Reshaping a nanobody against a Rieske domain protein

The target is a Rieske domain-containing protein from Chloroflexota, possibly a single domain of a longer chain. The site in question combines exposed aromatic and aliphatic side chains, accessible backbone and a positively charged patch.

Target sequence: MSAFVGVARVSDFREGKIRRCFIEGREIGVVLWRGRFYAFSNRCPHADFQLHFGYVEDDKVHCPIHYAEFEIDSGRAVYGPWGVGDLPVYAVRVEGEEVQVALGDVGQA

Starting nanobody: QVQLAESGGGLVQPGGSLRLSCSASGGTGEIDVMGWYRQAPGKQRELVASIFEYGIIITNYADSVKGRFTISRDNVEKRVYLEMNNLKPEDTAVYYCNAIEDNRLYWGQGTQVTVSS

Computed backbone of the complex, before any changes:
Amino acid sequence: MSAFVGVARVSDFREGKIRRCFIEGREIGVVLWRGRFYAFSNRCPHADFQLHFGYVEDDKVHCPIHYAEFEIDSGRAVYGPWGVGDLPVYAVRVEGEEVQVALGDVGQA
Amino acid sequence: QVQLAESGGGLVQPGGSLRLSCSASGGTGEIDVMGWYRQAPGKQRELVASIFEYGIIITNYADSVKGRFTISRDNVEKRVYLEMNNLKPEDTAVYYCNAIEDNRLYWGQGTQVTVSS
Repeated sequence: MSAFVGVARVSDFREGKIRRCFIEGREIGVVLWRGRFYAFSNRCPHADFQLHFGYVEDDKVHCPIHYAEFEIDSGRAVYGPWGVGDLPVYAVRVEGEEVQVALGDVGQA
Repeated sequence: QVQLAESGGGLVQPGGSLRLSCSASGGTGEIDVMGWYRQAPGKQRELVASIFEYGIIITNYADSVKGRFTISRDNVEKRVYLEMNNLKPEDTAVYYCNAIEDNRLYWGQGTQVTVSS
């Protein structure tokens, strides 16, 4: 189990804004969506594109450059180029005003 | 708010060419991603091409248009272009410009492209 690392304050987020953060050298995207926080690899598994330039719509993270779509909670690829893999997702919690992410739950909803 | 305006659509014969242009105005920052989608009657809107520019330039194309269409961008003028060559009847659609600023997706009103004898 990985420790939870503080990455931002709750007040740093607006609905749908994807913030890039770094944990142990990995780029992590964090977003507030419909009252919940989600964390995922900031790198699209198909072509390594940075997802914090994308957007969230209909409970999916969208990579507009490659048209890949991933379920925001599970990271499951639901649309995209042939061979696109699932997006790694991470555990997120809020402790006080701090948003925290743990890397140990890669690929688990 | 980013506002997008497309131009350059029209009627063209199979094998012909068109160049679409889209200008962006408004907004408060850099527009890092711009692109083109299209929608034919009765079909879902689909990606045609996208272009990302932040330090480097990355382009992407739908398989159906690779080798025939070229996306390019002028960040000084805040424009994106789609050069469409060797047009086919299957390319008939309304073409929409889009852009992403601050994780918000913006659309133009669309321009009709019709490829017909």

All structures and outcomes here come from computational predictions evaluated at the interface, and none is measured. Residues are numbered sequentially along each chain, without an antibody numbering scheme.

The nanobody's first two binding loops, CDR1 and CDR2, cover the target's Phe49, Phe53, Pro64 and Ile65, while its framework meets target His66 and Tyr67. CDR3 reaches across the target's Tyr55 and Ile18 to its basic Arg14 and Lys17. Each candidate makes replacements in the baseline, meaning the best nanobody so far, initially the starting design.

The first candidate is S50R+I58L+I100V+N103E. Binder Ser50 hydrogen-bonds to the backbone of target Pro64 and Ile65, and binder Asn103 to that of target Ile18, His52 and Gly54. The binder's Ile100 rests on target Gly54, Tyr55 and Pro64, while its Ile58 only grazes the surface. For this variant, the interface is predicted to bind far worse. No reliable pose emerges, perhaps because long, charged side chains fit poorly where short polar ones meet backbone.

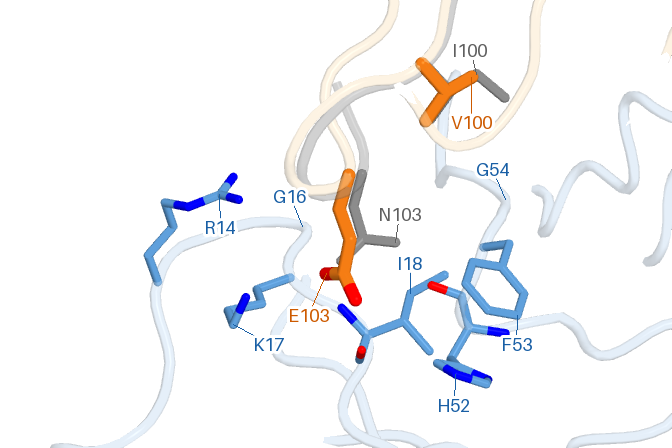
N103E and I100V overlaid on the baseline pose near target Ile18, His52 and Gly54, with old side chains gray, new ones orange and target residues blue. Here and below, any dashes link polar atoms that lie close in one sampled model; the description keeps to bonds found in a majority of the models.

D102L+R104K changes binder Asp102, which forms salt bridges with target Arg14 and Lys17, and binder Arg104, which lies against that same arginine. Against the baseline, predicted binding is at a large disadvantage. The complex cannot be placed with confidence; a greasy leucine may be a poor neighbor for two positive charges.

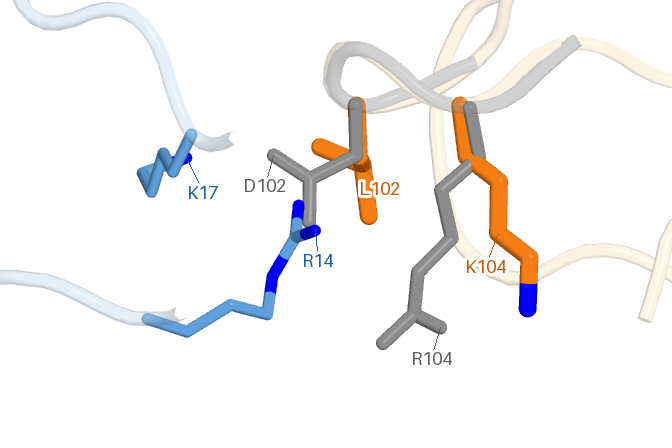
D102L and R104K overlaid on the baseline pose beside target Arg14 and Lys17.

S50W+L105V replaces the binder's backbone-bonding Ser50 and its Leu105, which leans on target Tyr55. With this pair, the modelled binder may well hold the target far less avidly. Its position is uncertain, and a plausible reason is that tryptophan needs much more room than serine.

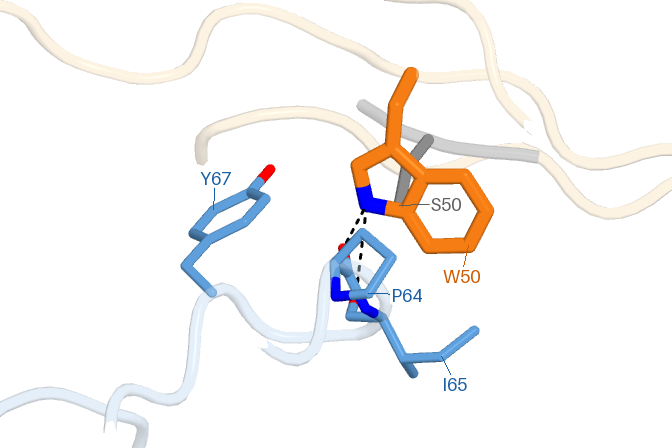
S50W beside target Pro64, Ile65 and Tyr67.

F52Q+I58N+I100V+D102Y alters binder Phe52, which nestles among target Phe49, Phe53 and Ile65, along with the binder's peripheral Ile58, packed Ile100 and salt-bridging Asp102. Computed binding comes out far weaker than for the baseline, with no dependable pose. Glutamine would be a poor substitute for a ring in a hydrophobic cluster, although any of the four replacements could contribute.

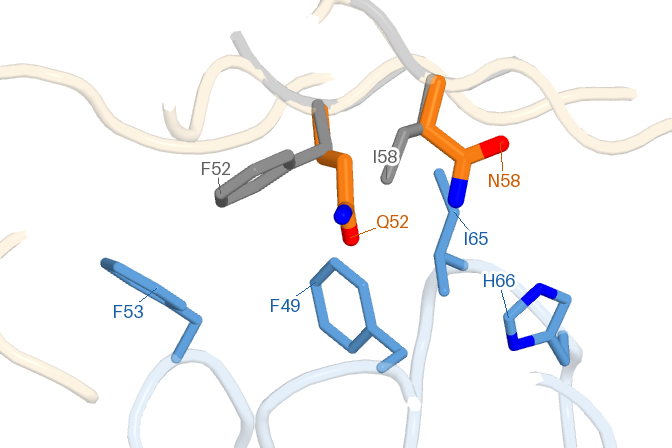
F52Q and I58N overlaid on the baseline pose near target Phe49, Phe53 and Ile65.

V33L+I51L changes binder Val33, which sits against target Pro64, and binder Ile51, which brushes target Ile65. Carrying both, the binder is severely impaired in predicted binding. There are no trustworthy contacts to explain why, but since all these side chains are hydrophobic, shape probably matters.

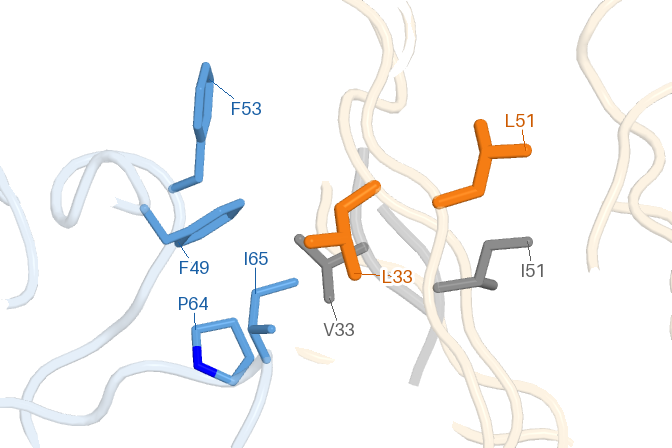
V33L and I51L near target Phe49, Pro64 and Ile65.

D32F+D102N removes two binder acids: Asp32, which lies on target Phe53, and Asp102, the partner of target Arg14 and Lys17. The interface is predicted to bind about the same, so the baseline stays. Binder Phe32 still meets target Phe53, while binder Asn102 loses the salt bridges and only skims target Lys17. The close approach of like charges between binder Arg104 and target Arg14 also disappears, so losses and gains may cancel.

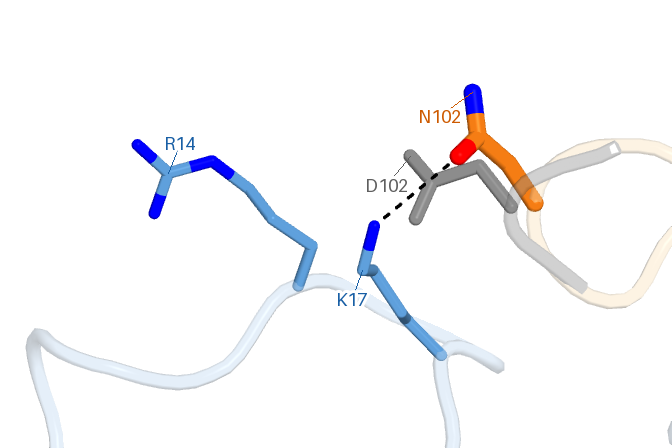
D102N beside target Arg14 and Lys17.

D32L+S50W+F52M+N103E replaces the binder's Asp32 and Phe52, both touching target Phe53, and its backbone partners Ser50 and Asn103. In predicted binding, the advantage goes heavily to the baseline. No convincing arrangement appears, possibly because hydrogen bonds are disturbed in both CDR2 and CDR3.

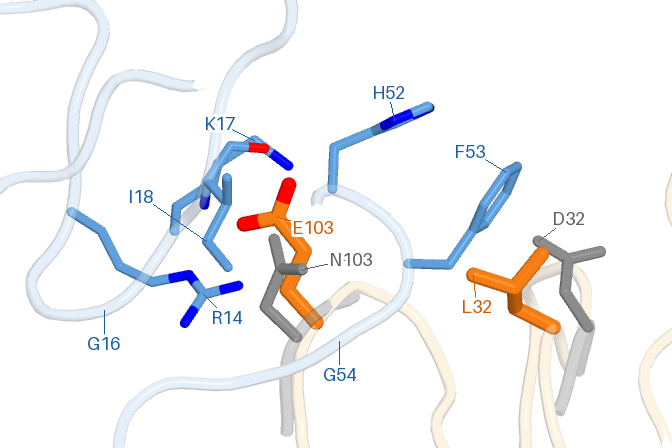
N103E and D32L overlaid on the baseline pose near target Lys17, Ile18 and Phe53.

D32G+F52Y+I100L+N103H revisits those two neighbors of target Phe53, plus binder Ile100 on target Tyr55 and binder Asn103 on target Lys17 and Ile18. With these replacements, the binder is expected to bind much less avidly. Its pose is unresolved. Histidine can form hydrogen bonds, but its ring may not reproduce the geometry of asparagine's amide.

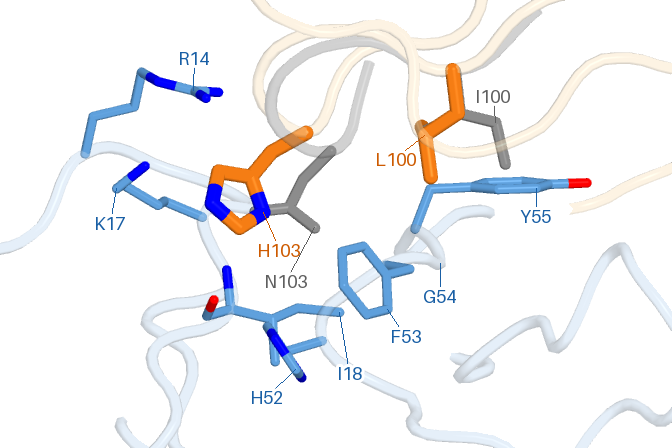
N103H and I100L overlaid on the baseline pose near target Ile18, His52 and Tyr55.

S50D+I58F changes binder Ser50, bonded to the target backbone, and binder Ile58, in light contact with target Phe49 and Ile65. Modelled binding comes out much weaker than for the baseline, and no clear pose forms. Aspartate is fairly small, but burying its charge could be costly, as could the added bulk of phenylalanine.

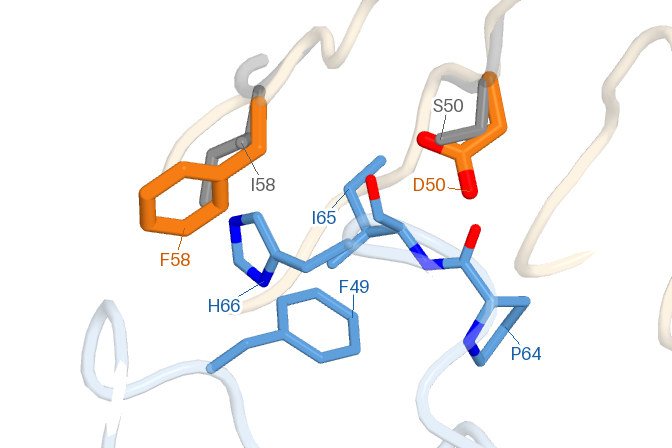
S50D and I58F overlaid on the baseline pose near target Phe49, Pro64 and Ile65.

I100V+R104Y shortens binder Ile100, which touches target Tyr55 and Pro64, and removes the binder's positive charge beside target Arg14. Relative to the baseline, this binder is greatly impaired in computed binding and lacks a reliable pose. Any relief of repulsion seems outweighed, whether by lost packing or by an awkward tyrosine.

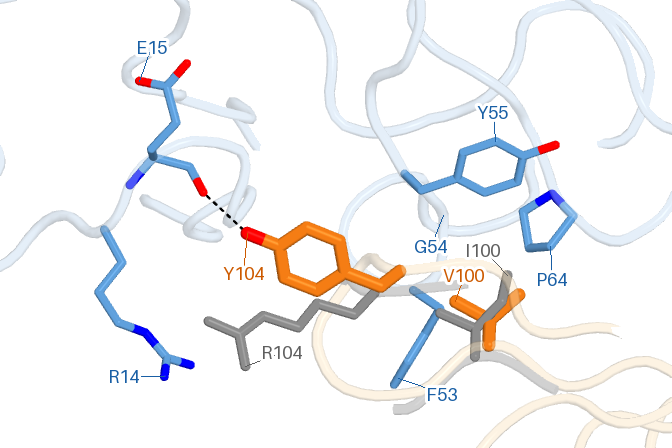
I100V and R104Y near target Arg14, Tyr55 and Pro64.

Y54I+I100L replaces binder Tyr54, which rests on target Phe53, and shifts the branch point of binder Ile100 beside target Pro64. This interface is predicted to bind far worse, and its geometry is uncertain. Leucine matches isoleucine in size, so either its shape or the missing tyrosine ring may be responsible.

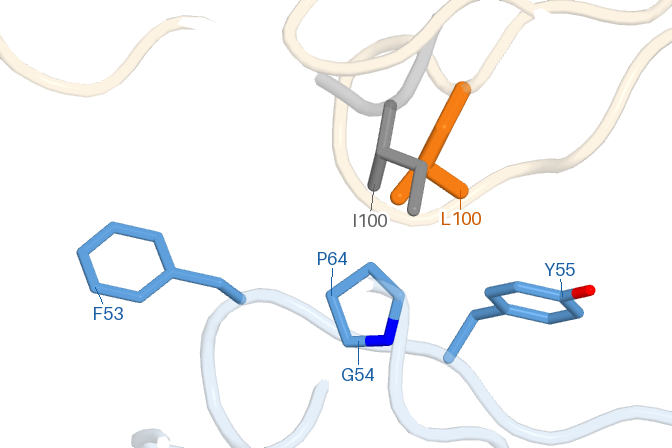
I100L near target Gly54, Tyr55 and Pro64.

I51F+Y54W+I58V+I100R changes the binder's lightly engaged Ile51 and Ile58, its Tyr54 on target Phe53, and its Ile100 on target Tyr55 and Pro64. The computed comparison favors the baseline by a wide margin. No credible pose results; arginine would bring charge onto a largely nonpolar surface, making it one suspect.

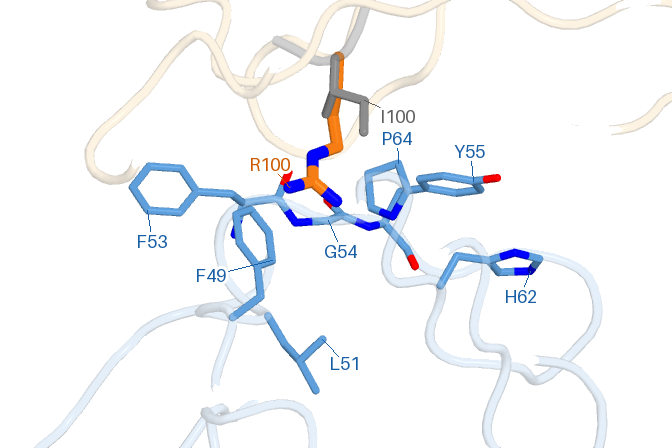
I100R overlaid on the baseline pose near target Phe53, Tyr55 and Pro64.

D32Y+V33I+D102L+L105F enlarges the binder residues touching target Phe53, Pro64 and Tyr55, and removes the acid facing target Arg14 and Lys17. With this set, the modelled binder may well bind far less avidly. It finds no settled position, and cumulative crowding is one possible cause.

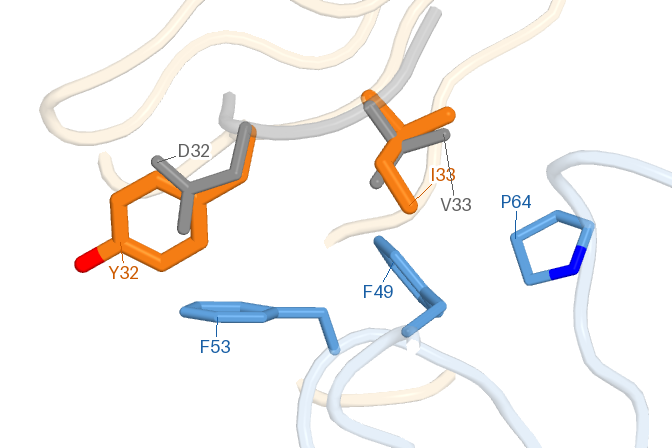
V33I and D32Y near target Phe49, Phe53 and Pro64.

F52L+L105F takes away the binder's ring among target Phe49, Phe53 and Ile65, and adds one where its Leu105 meets target Tyr55. Predicted binding comes out far weaker than for the baseline, without a dependable pose. The overall composition is identical, which suggests that the placement of aromatic bulk is what counts.

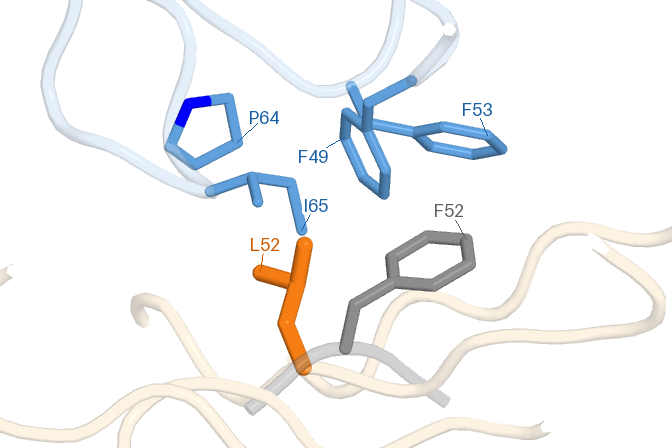
F52L among target Phe49, Phe53, Pro64 and Ile65.

D32N+I56R neutralizes binder Asp32, on target Phe53, and puts arginine at binder position 56, which has no steady target contact. Carrying these, the binder is improved in predicted binding and becomes the baseline. Its Asn32 still lies on target Phe53, and its Arg56 makes no lasting contact. A neutral amide may suit an aromatic neighbor better than an acid does, but the contacts do not reveal which replacement helps.

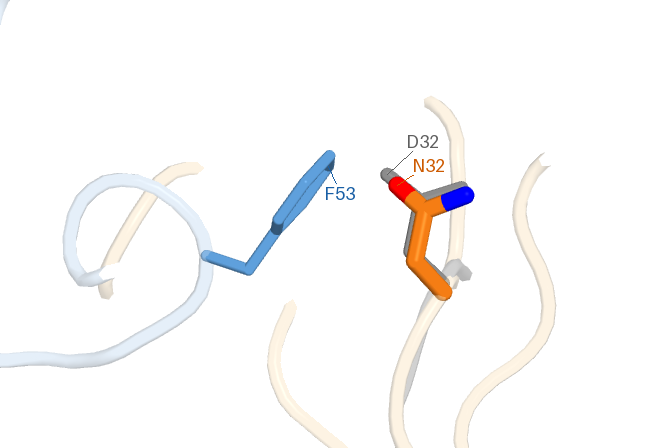
D32N beside target Phe53.

On that new baseline, I58V+D102S+N103A+L105V trims four binder residues: Ile58 near target Ile65, the salt-bridging Asp102, the backbone-bonding Asn103, and Leu105 on target Tyr55. The interface is expected to bind far worse, and no firm pose emerges. Alanine has no side-chain hydrogen bonds to offer, so CDR3 may lose an anchor.

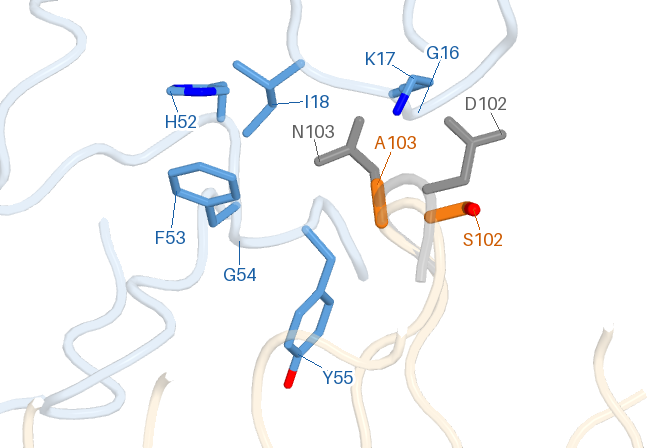
N103A and D102S near target Lys17, Ile18, His52 and Gly54.

M34W+Y54F enlarges binder Met34, which has no regular target contact, and removes the hydroxyl from binder Tyr54, on target Phe53. Predicted binding gives the baseline a large advantage. Binder Phe54 touches target Gln50 as well as Phe53, binder Trp34 stays unengaged, and binder Asn60 loses its packing against target Ile65. That hints at a shift in fit, but hardly explains so large a drop.

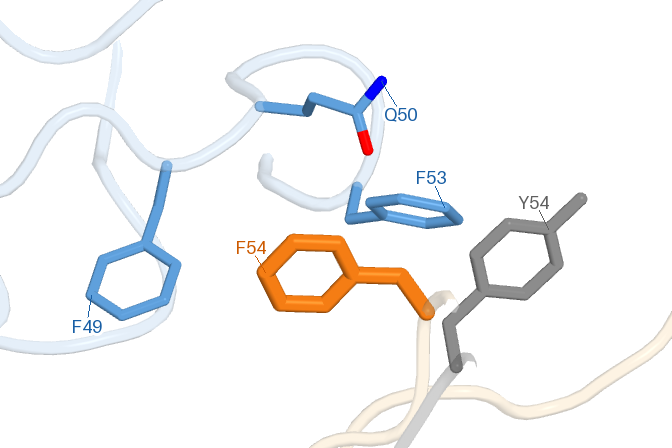
Y54F near target Phe49, Gln50 and Phe53.

G29F+M34W+Y54G+L105V changes the binder's Gly29 and Met34, neither in steady contact, its Tyr54 on target Phe53, and its Leu105 on target Tyr55. This is one of two separate candidates built on the same baseline, and it is tested after S50G+I51V+F52I+I100F, to which we turn first. There, binder Ser50 starts out bonded to target Ile65 and touching target Tyr67, binder Ile51 brushes that isoleucine, and binder Phe52 and Ile100 cover the hydrophobic patch. With S50G+I51V+F52I+I100F, the binder is predicted to bind far less avidly. Its placement is unclear, plausibly because several central side chains change shape together.

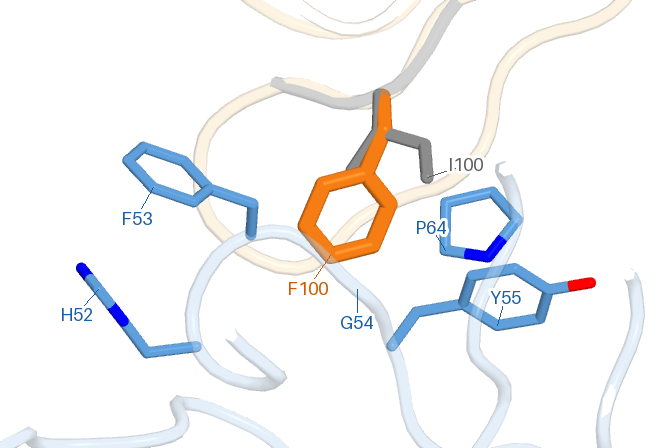
I100F overlaid on the baseline pose near target Phe53, Tyr55 and Pro64.

With G29F+M34W+Y54G+L105V, which shrinks binder side chains lying on target Phe53 and Tyr55, computed binding comes out stronger than for the baseline, and all four replacements are kept. Binder Val105 still touches target Tyr55, while binder Phe29, Trp34 and Gly54 make no steady contact. Binder Val33 gains target Phe49, and binder Ile100 loses the target's Gly54. The loops may settle differently, though no single replacement can take the credit. M34W and L105V both appear in losing candidates too, so the accompanying changes seem to matter.

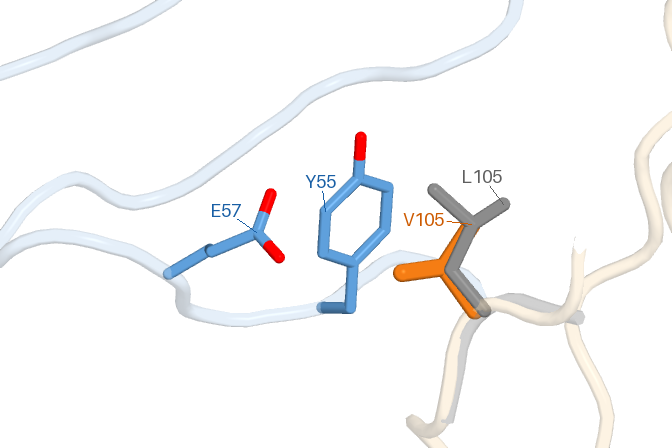
L105V beside target Tyr55 and Glu57.

The best design overall carries G29F+D32N+M34W+Y54G+I56R+L105V. It is predicted to bind far better than the starting nanobody, with moderate confidence in the modelled interface.

Final nanobody: QVQLAESGGGLVQPGGSLRLSCSASGGTFEINVWGWYRQAPGKQRELVASIFEGGRIITNYADSVKGRFTISRDNVEKRVYLEMNNLKPEDTAVYYCNAIEDNRVYWGQGTQVTVSS

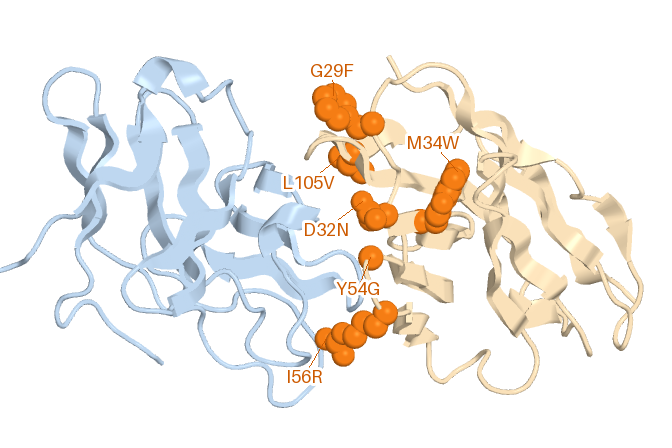
The final complex, with the target pale blue, the binder pale orange and side chains that differ from the start as orange spheres.

For this target, the predictions favor a closely fitted hydrophobic center: aromatic binder Phe52 among target Phe49, Phe53 and Ile65, with the branched binder residues Val33, Ile100 and Val105 covering target Phe49, Pro64 and Tyr55. The binder's Tyr37 and Leu47 add packing on target Tyr67. Small, neutral polar residues at binder positions 50, 60 and 103 bond to the target's backbone. Binder Asp102 complements target Arg14 and Lys17, although one candidate gives up those salt bridges at no net predicted cost.

The predictions argue against bulk or charge at binder position 50, and against even conservative replacements at 33, 52, 100 and 103, with the caveat that none is tested alone. They favor keeping that center intact and varying the binder's residues around it, with a neutral amide at 32 and smaller side chains at 54 and 105 among the changes retained.